# Mutating a minibinder against a Gloeothece DUF1830 protein

The target was the DUF1830 domain-containing protein from Gloeothece.

Target sequence: MTQIFSPPGTDTSQQILCCYCNDTEQTIIARITNLNQRDCERVIFPKECFFFNVPPDAKLEIYRQSIIGVIEDVIPCVELQTS

Starting binder sequence: MSKEELEIIIEKLKKFIRMYSEIFRRNAREAEASGSEELREKFKRYYEIYERENRENYKELKELEELLAQ

The two are predicted to dock like this:
């Protein structure tokens, strides 16, 4: 049931499995950056988790709504590694 | 709040609305192309969430733009 996203054309031999969970009631937009290719963009609906395989130096940009407007955050994907 | 701060909030909300629409449309097309009945059912629920949030976001945008115009 859970699908794991892998950017096309990446070498799987050096990838880490990451997870970002949207624990909020609002949709979050995620963008995977610092890839050897174009950035990948996904919608993470409320209460859902996004599982993805990326190289260790990839970064996840998060766009989410707050009381003070839209917040942009950048997370090194190694911080999101499962296991 | 200053006019400059309000303009930034408005621009970020506009960007978010645009990104959400583009990415959701892409995700929906991928789900339709898959032929999966399970994904089709999931996207009925996702479409309801998208429509509600989109309406709320445009309402907020209108309120912010009216505030800027004062």
């Amino acid at each position: 049931m859970t699908q794991i996203f892998s950017p096309p054309g990446t070498d799987t031999s050096q990838q880490i499995l990451c997870c970002y969970c949207n624990d909020t009631e609002q949709t979050i937009i995620a963008r995977i950056t610092n890839l050897n290719q174009r950035d990948c963009e996904r919608v993470i609906f409320p209460k859902e988790c996004f599982f993805f395989n990326v190289p260790p130096d990839a970064k996840l940009e998060i766009y989410r709504q707050s009381i003070i407007g839209v917040i942009e955050d950048v997370i090194p994907c190694v911080e999101l590694q499962t296991s | 709040m200053s006019k400059e701060e309000l303009e930034i909030i408005i621009e970020k909300l506009k960007k978010f609305i645009r990104m959400y629409s583009e990415i959701f449309r892409r995700n929906a097309r991928e789900a339709e192309a898959s032929g999966s009945e399970e994904l089709r059912e999931k996207f009925k629920r996702y479409y309801e969430i998208y429509e509600r949030e989109n309406r709320e976001n445009y309402k907020e945008l209108k309120e912010l733009e009216e505030l800027l115009a004062q």

All structures and binding changes described here were computed, not measured in the lab.

## Step 1: Positions 9 and 20

Grafting I to R at position 9 and Y to L at position 20 onto the starting binder improved its predicted grip. R9 lay against the target's loop residues I68 and G69, which isoleucine had only grazed. L20 traded tyrosine's hydrogen bond to target T27 for hydrophobic contact with target I29. Either mutation may have helped, and both entered the parent sequence, the best design so far.

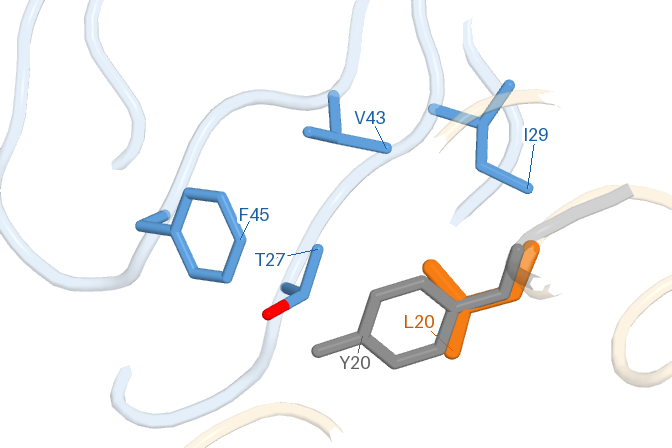
Y to L at position 20 (old side chain gray, new orange), with target T27, I29, V43 and F45 in blue. Only one of the repeated predictions is pictured each time, with dashes for its possible hydrogen bonds; the text follows the consensus of the predictions, so the two can differ.

## Step 2: Positions 46 and 53

With Y to M at position 46 and E to R at position 53, the binder was predicted to bind far less avidly. M46 kept contact with target F45 but lost the hydrogen bond to target E48. R53 gave up both of glutamate's hydrogen bonds to target T27, plausibly because arginine cannot replace it as an acceptor.

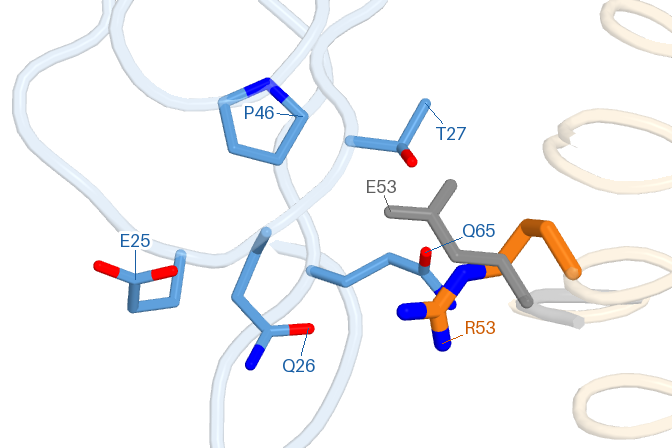
E to R at position 53, near target Q26, T27 and Q65.

## Step 3: Positions 16, 19 and 38

Upon mutating F to M at position 16, M to V at position 19 and E to Y at position 38, the complex was expected to form much less readily. No reliable binding position emerged. The binder's F16 had nestled among target I29, Y63, Q65 and V70, so losing its ring was a likely cause.

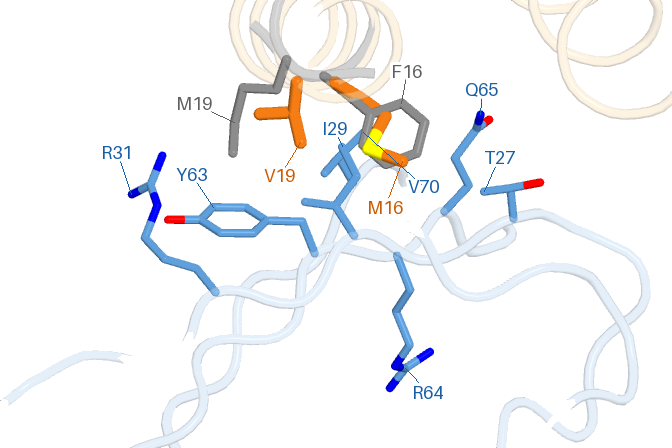
F to M at position 16 and M to V at position 19, overlaid on the parent's pose near target I29 and Y63.

## Step 4: Positions 20 and 53

Grafting L to Y at position 20 and E to Y at position 53 onto the parent sequence greatly loosened its modelled grip. Y20 touched target T27 and V43 but not I29. Y53 hydrogen-bonded to target Q65, apparently a poor exchange for glutamate's two bonds to T27.

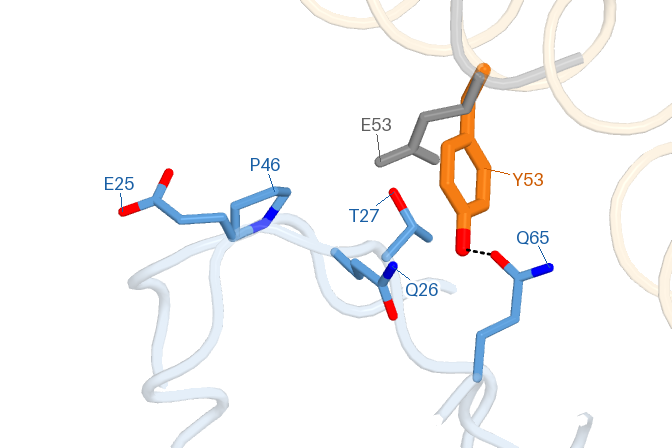
E to Y at position 53, beside target T27 and Q65.

## Step 5: Positions 9 and 12

With R to V at position 9 and K to W at position 12, predicted binding was much weaker. The short V9 hardly reached the target's loop, while W12 leaned on target G69 and V70. The binder's F16 lost target Y63 and its E53 lost a bond to target T27, suggesting a shifted fit.

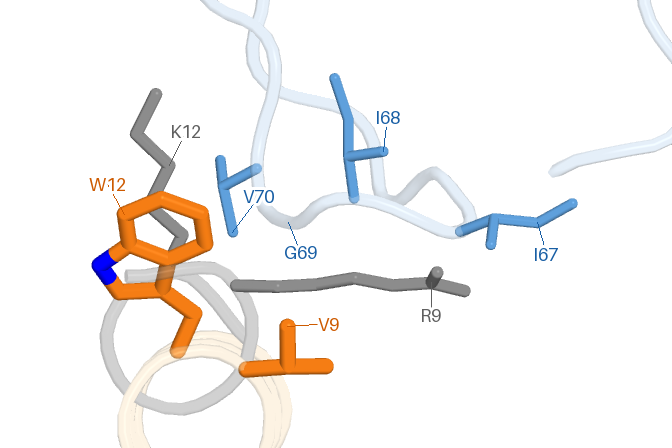
R to V at position 9 and K to W at position 12, along target I67 to V70.

## Step 6: Positions 9, 12 and 16

Upon mutating R to F at position 9, K to G at position 12 and F to Y at position 16, the modelled complex formed far less readily. F9 covered the target's loop, and Y16 bonded to the backbone of target T27 but left Y63. The binder's N57 lost its bond to target Q65, and glycine may also have destabilized the helix.

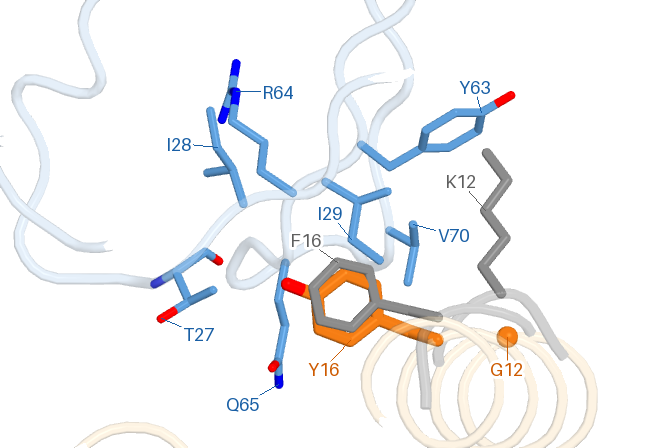
F to Y at position 16 and K to G at position 12, facing target T27, Y63 and V70.

## Step 7: Positions 16, 26 and 53

Introducing F to L at position 16, R to E at position 26 and E to L at position 53 sharply weakened the predicted grip. The binder could not be placed with confidence. The mutations removed an aromatic ring, a salt bridge to target E41 and the carboxylate that had held target T27.

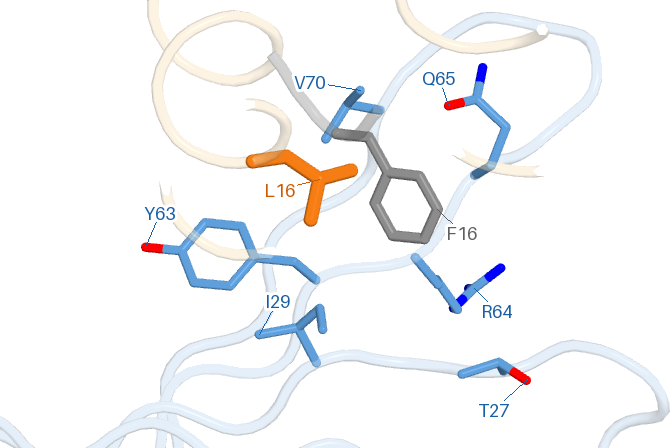
F to L at position 16, among target I29, Y63, Q65 and V70.

## Step 8: Positions 20, 38 and 46

With L to W at position 20, E to M at position 38 and Y to I at position 46, the binder was expected to bind less avidly. W20 spanned target T27, I29 and V43, but the binder's neighboring F24 lost target F45, possibly through crowding. I46 gave up the bond to target E48, and M38 found no lasting partner.

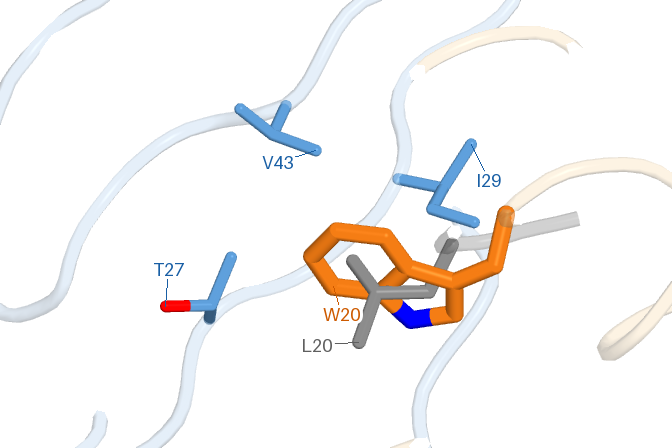
L to W at position 20, with target T27, I29 and V43.

## Step 9: Positions 12, 16 and 53

Upon mutating K to L at position 12, F to V at position 16 and E to N at position 53, the complex was predicted to form much less readily. Its geometry was too uncertain to read. Valine was probably too small to replace phenylalanine, and asparagine lacked glutamate's charge.

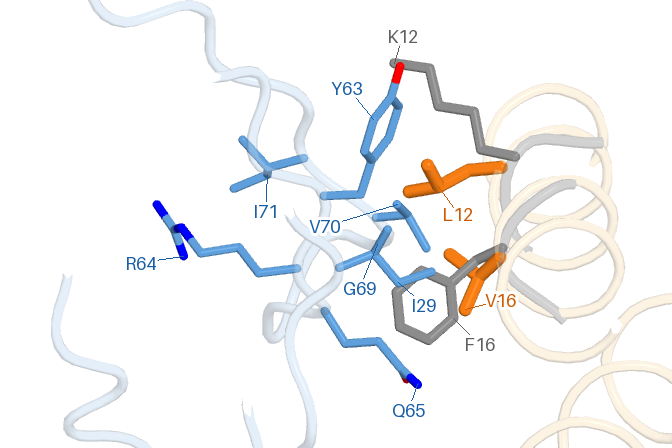
F to V at position 16 and K to L at position 12, overlaid on the parent's pose near target Y63 and V70.

## Step 10: Positions 9, 12 and 39

Grafting R to I at position 9, K to R at position 12 and L to A at position 39 onto the parent sequence loosened its computed grip. I9 only brushed target I68 and G69, R12 scarcely reached target V70, and A39 lost target Q3. Thinner packing may explain the decline.

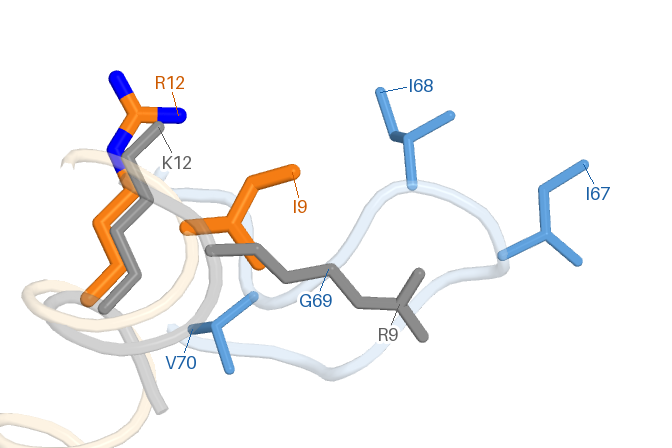
R to I at position 9 and K to R at position 12, beside target I68, G69 and V70.

## Step 11: Positions 16 and 26

With F to V at position 16 and R to W at position 26, predicted binding fell steeply. No trustworthy arrangement appeared, as in the earlier steps that removed the ring at binder position 16. Tryptophan also lacked the charge to pair with target E41.

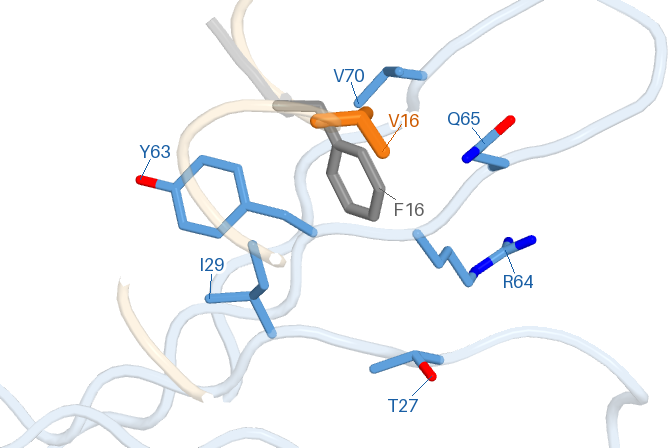
F to V at position 16, overlaid on the parent's pose near target I29, Y63 and V70.

## Step 12: Positions 9, 19 and 24

Upon mutating R to N at position 9, M to I at position 19 and F to V at position 24, the modelled complex formed far less readily. Each shorter side chain covered less: N9 withdrew from the target's loop, I19 lost target Y63, and V24 lost target F45.

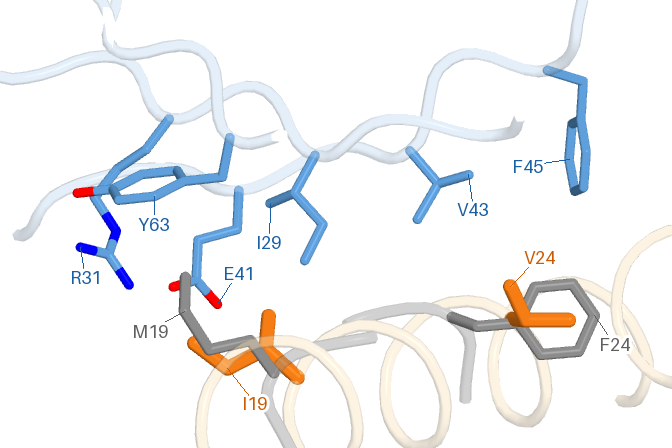
M to I at position 19 and F to V at position 24, facing target I29, V43, F45 and Y63.

## Step 13: Position 27

Grafting N to Q at position 27 onto the parent sequence improved its predicted grip. Asparagine had hydrogen-bonded to the backbone of target E41 and V43. Glutamine, one carbon longer, kept only the V43 bond but rested against V43 as well as target R42. The added packing seemingly outweighed the lost bond, and Q27 was carried forward.

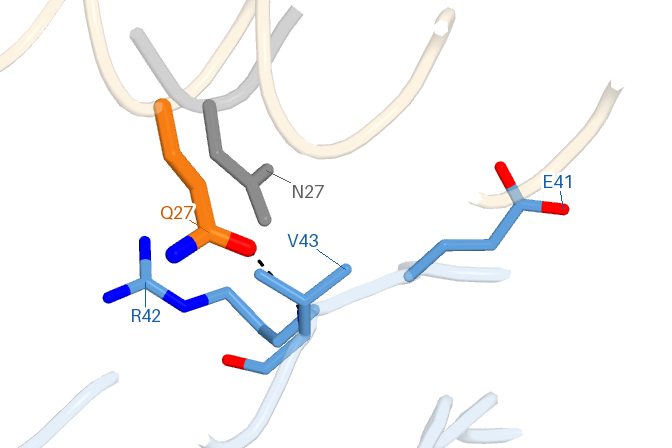
N to Q at position 27, against target E41, R42 and V43.

## Step 14: Positions 53 and 57

With E to D at position 53 and N to W at position 57, the binder was expected to bind about as before. Aspartate's carboxylate preserved both bonds to target T27. W57 spread over target Q26, T27 and Q65, while the binder's R9 lost its loop contacts. Neither mutation was kept.

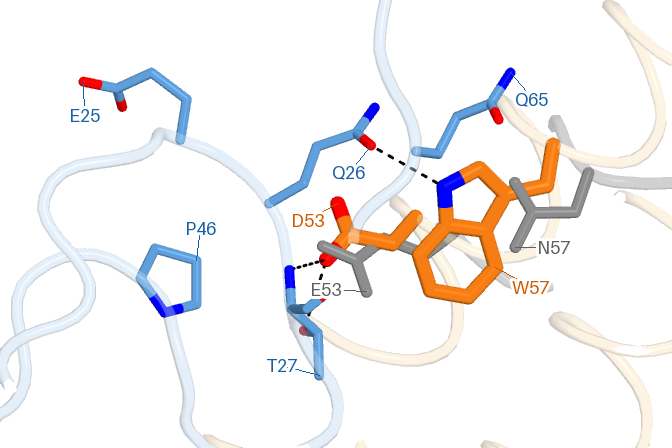
E to D at position 53 and N to W at position 57, near target Q26, T27 and Q65.

## Step 15: Positions 16 and 30

Upon mutating F to D at position 16 and E to D at position 30, the complex was predicted to form much less readily. The binder had no dependable placement. A charge at position 16 probably suited the largely hydrophobic target patch poorly, and D30 shortened the side chain that had paired with target R42.

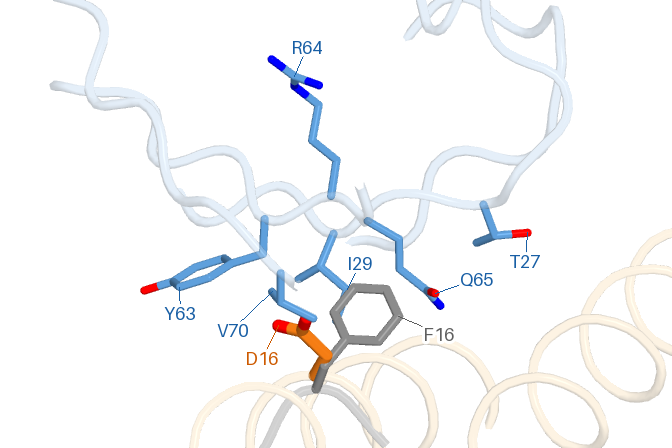
F to D at position 16, overlaid on the parent's pose near target I29, Y63 and V70.

## Step 16: Positions 19, 23 and 46

Introducing M to R at position 19, I to G at position 23 and Y to L at position 46 tightened the modelled grip. R19 retained contact with target I29 and Y63 and, despite the nearby positive charge of target R31, took over the salt bridge to target E41 from binder R26. G23 surrendered packing but may have made room for the arginine.

L46 stayed on target F45, joined by the binder's F43, and binder K42 formed a salt bridge with target E48. All three mutations entered the parent sequence, their separate contributions unknown.

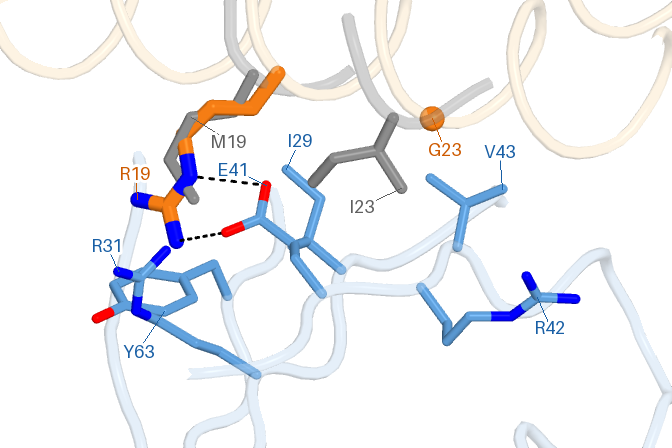
M to R at position 19 and I to G at position 23, with target I29, R31, E41 and Y63.

## Step 17: Positions 19, 20 and 60

With R to Q at position 19, L to Y at position 20 and E to I at position 60, the binder was predicted to bind less avidly. Q19 reduced the salt bridge with target E41 to a hydrogen bond, and I60 lost a bond to target Q65. Y20 regained its bond to target T27, apparently without making up the difference.

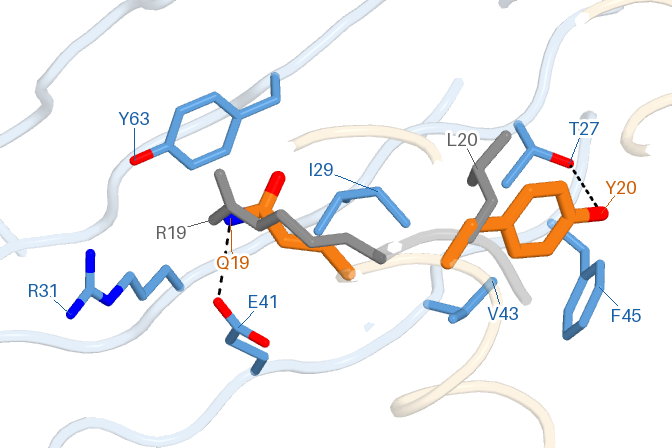
R to Q at position 19 and L to Y at position 20, near target T27, I29 and E41.

## Step 18: Positions 12, 30 and 46

Upon mutating K to E at position 12, E to D at position 30 and L to F at position 46, the modelled complex formed about as readily. E12 bonded to the backbone of target V70, and F46 touched target F45 and E48, perhaps offsetting the salt bridge to target R42 that D30 lost. The parent sequence was retained.

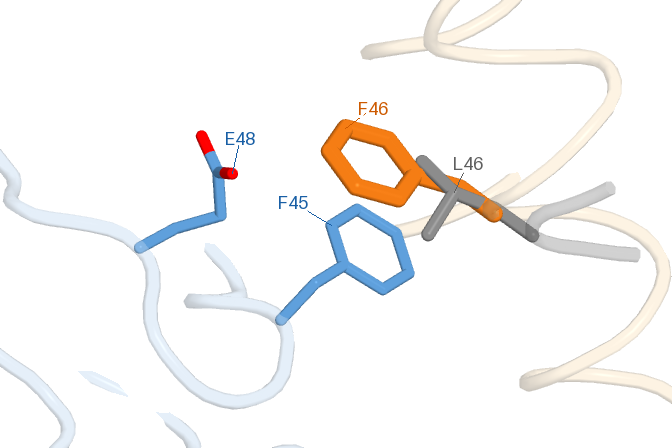
L to F at position 46, beside target F45 and E48.

## What this target wants from a binder

The best design came from step 16 and was predicted to bind far better than the start. Its new residues were R9, R19, L20, G23, Q27 and L46.

Final binder sequence: MSKEELEIRIEKLKKFIRRLSEGFRRQAREAEASGSEELREKFKRLYEIYERENRENYKELKELEELLAQ

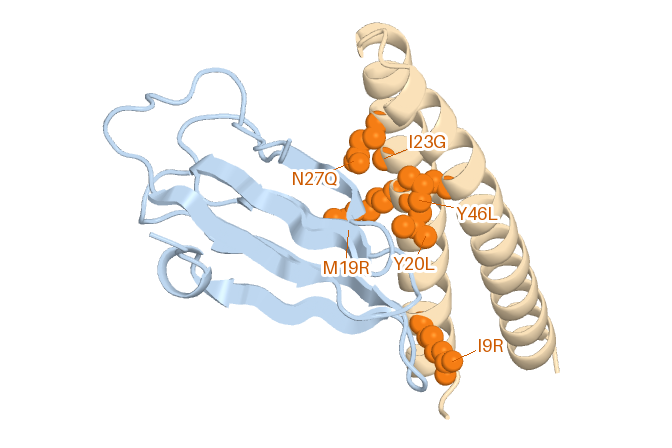
The final complex, with the target pale blue, the binder pale orange and the mutated side chains as orange spheres.

The predictions favored phenylalanine at binder position 16, against target I29, Y63 and V70, and a carboxylate at position 53 to hydrogen-bond with target T27. Around these, they favored leucine at 20 on target I29, and hydrophobic side chains at 24, 43 and 46 around target F45.

The preferred polar residues also offered packing: arginine at 9 by the target's loop, arginine at 19 reaching target E41, and glutamine at 27 on the backbone of target V43. Only Q27 was tested alone, so the other preferences are inferences.

The predictions argued against replacing the binder's F16, removing the acid at 53, or placing a large aromatic ring at 20.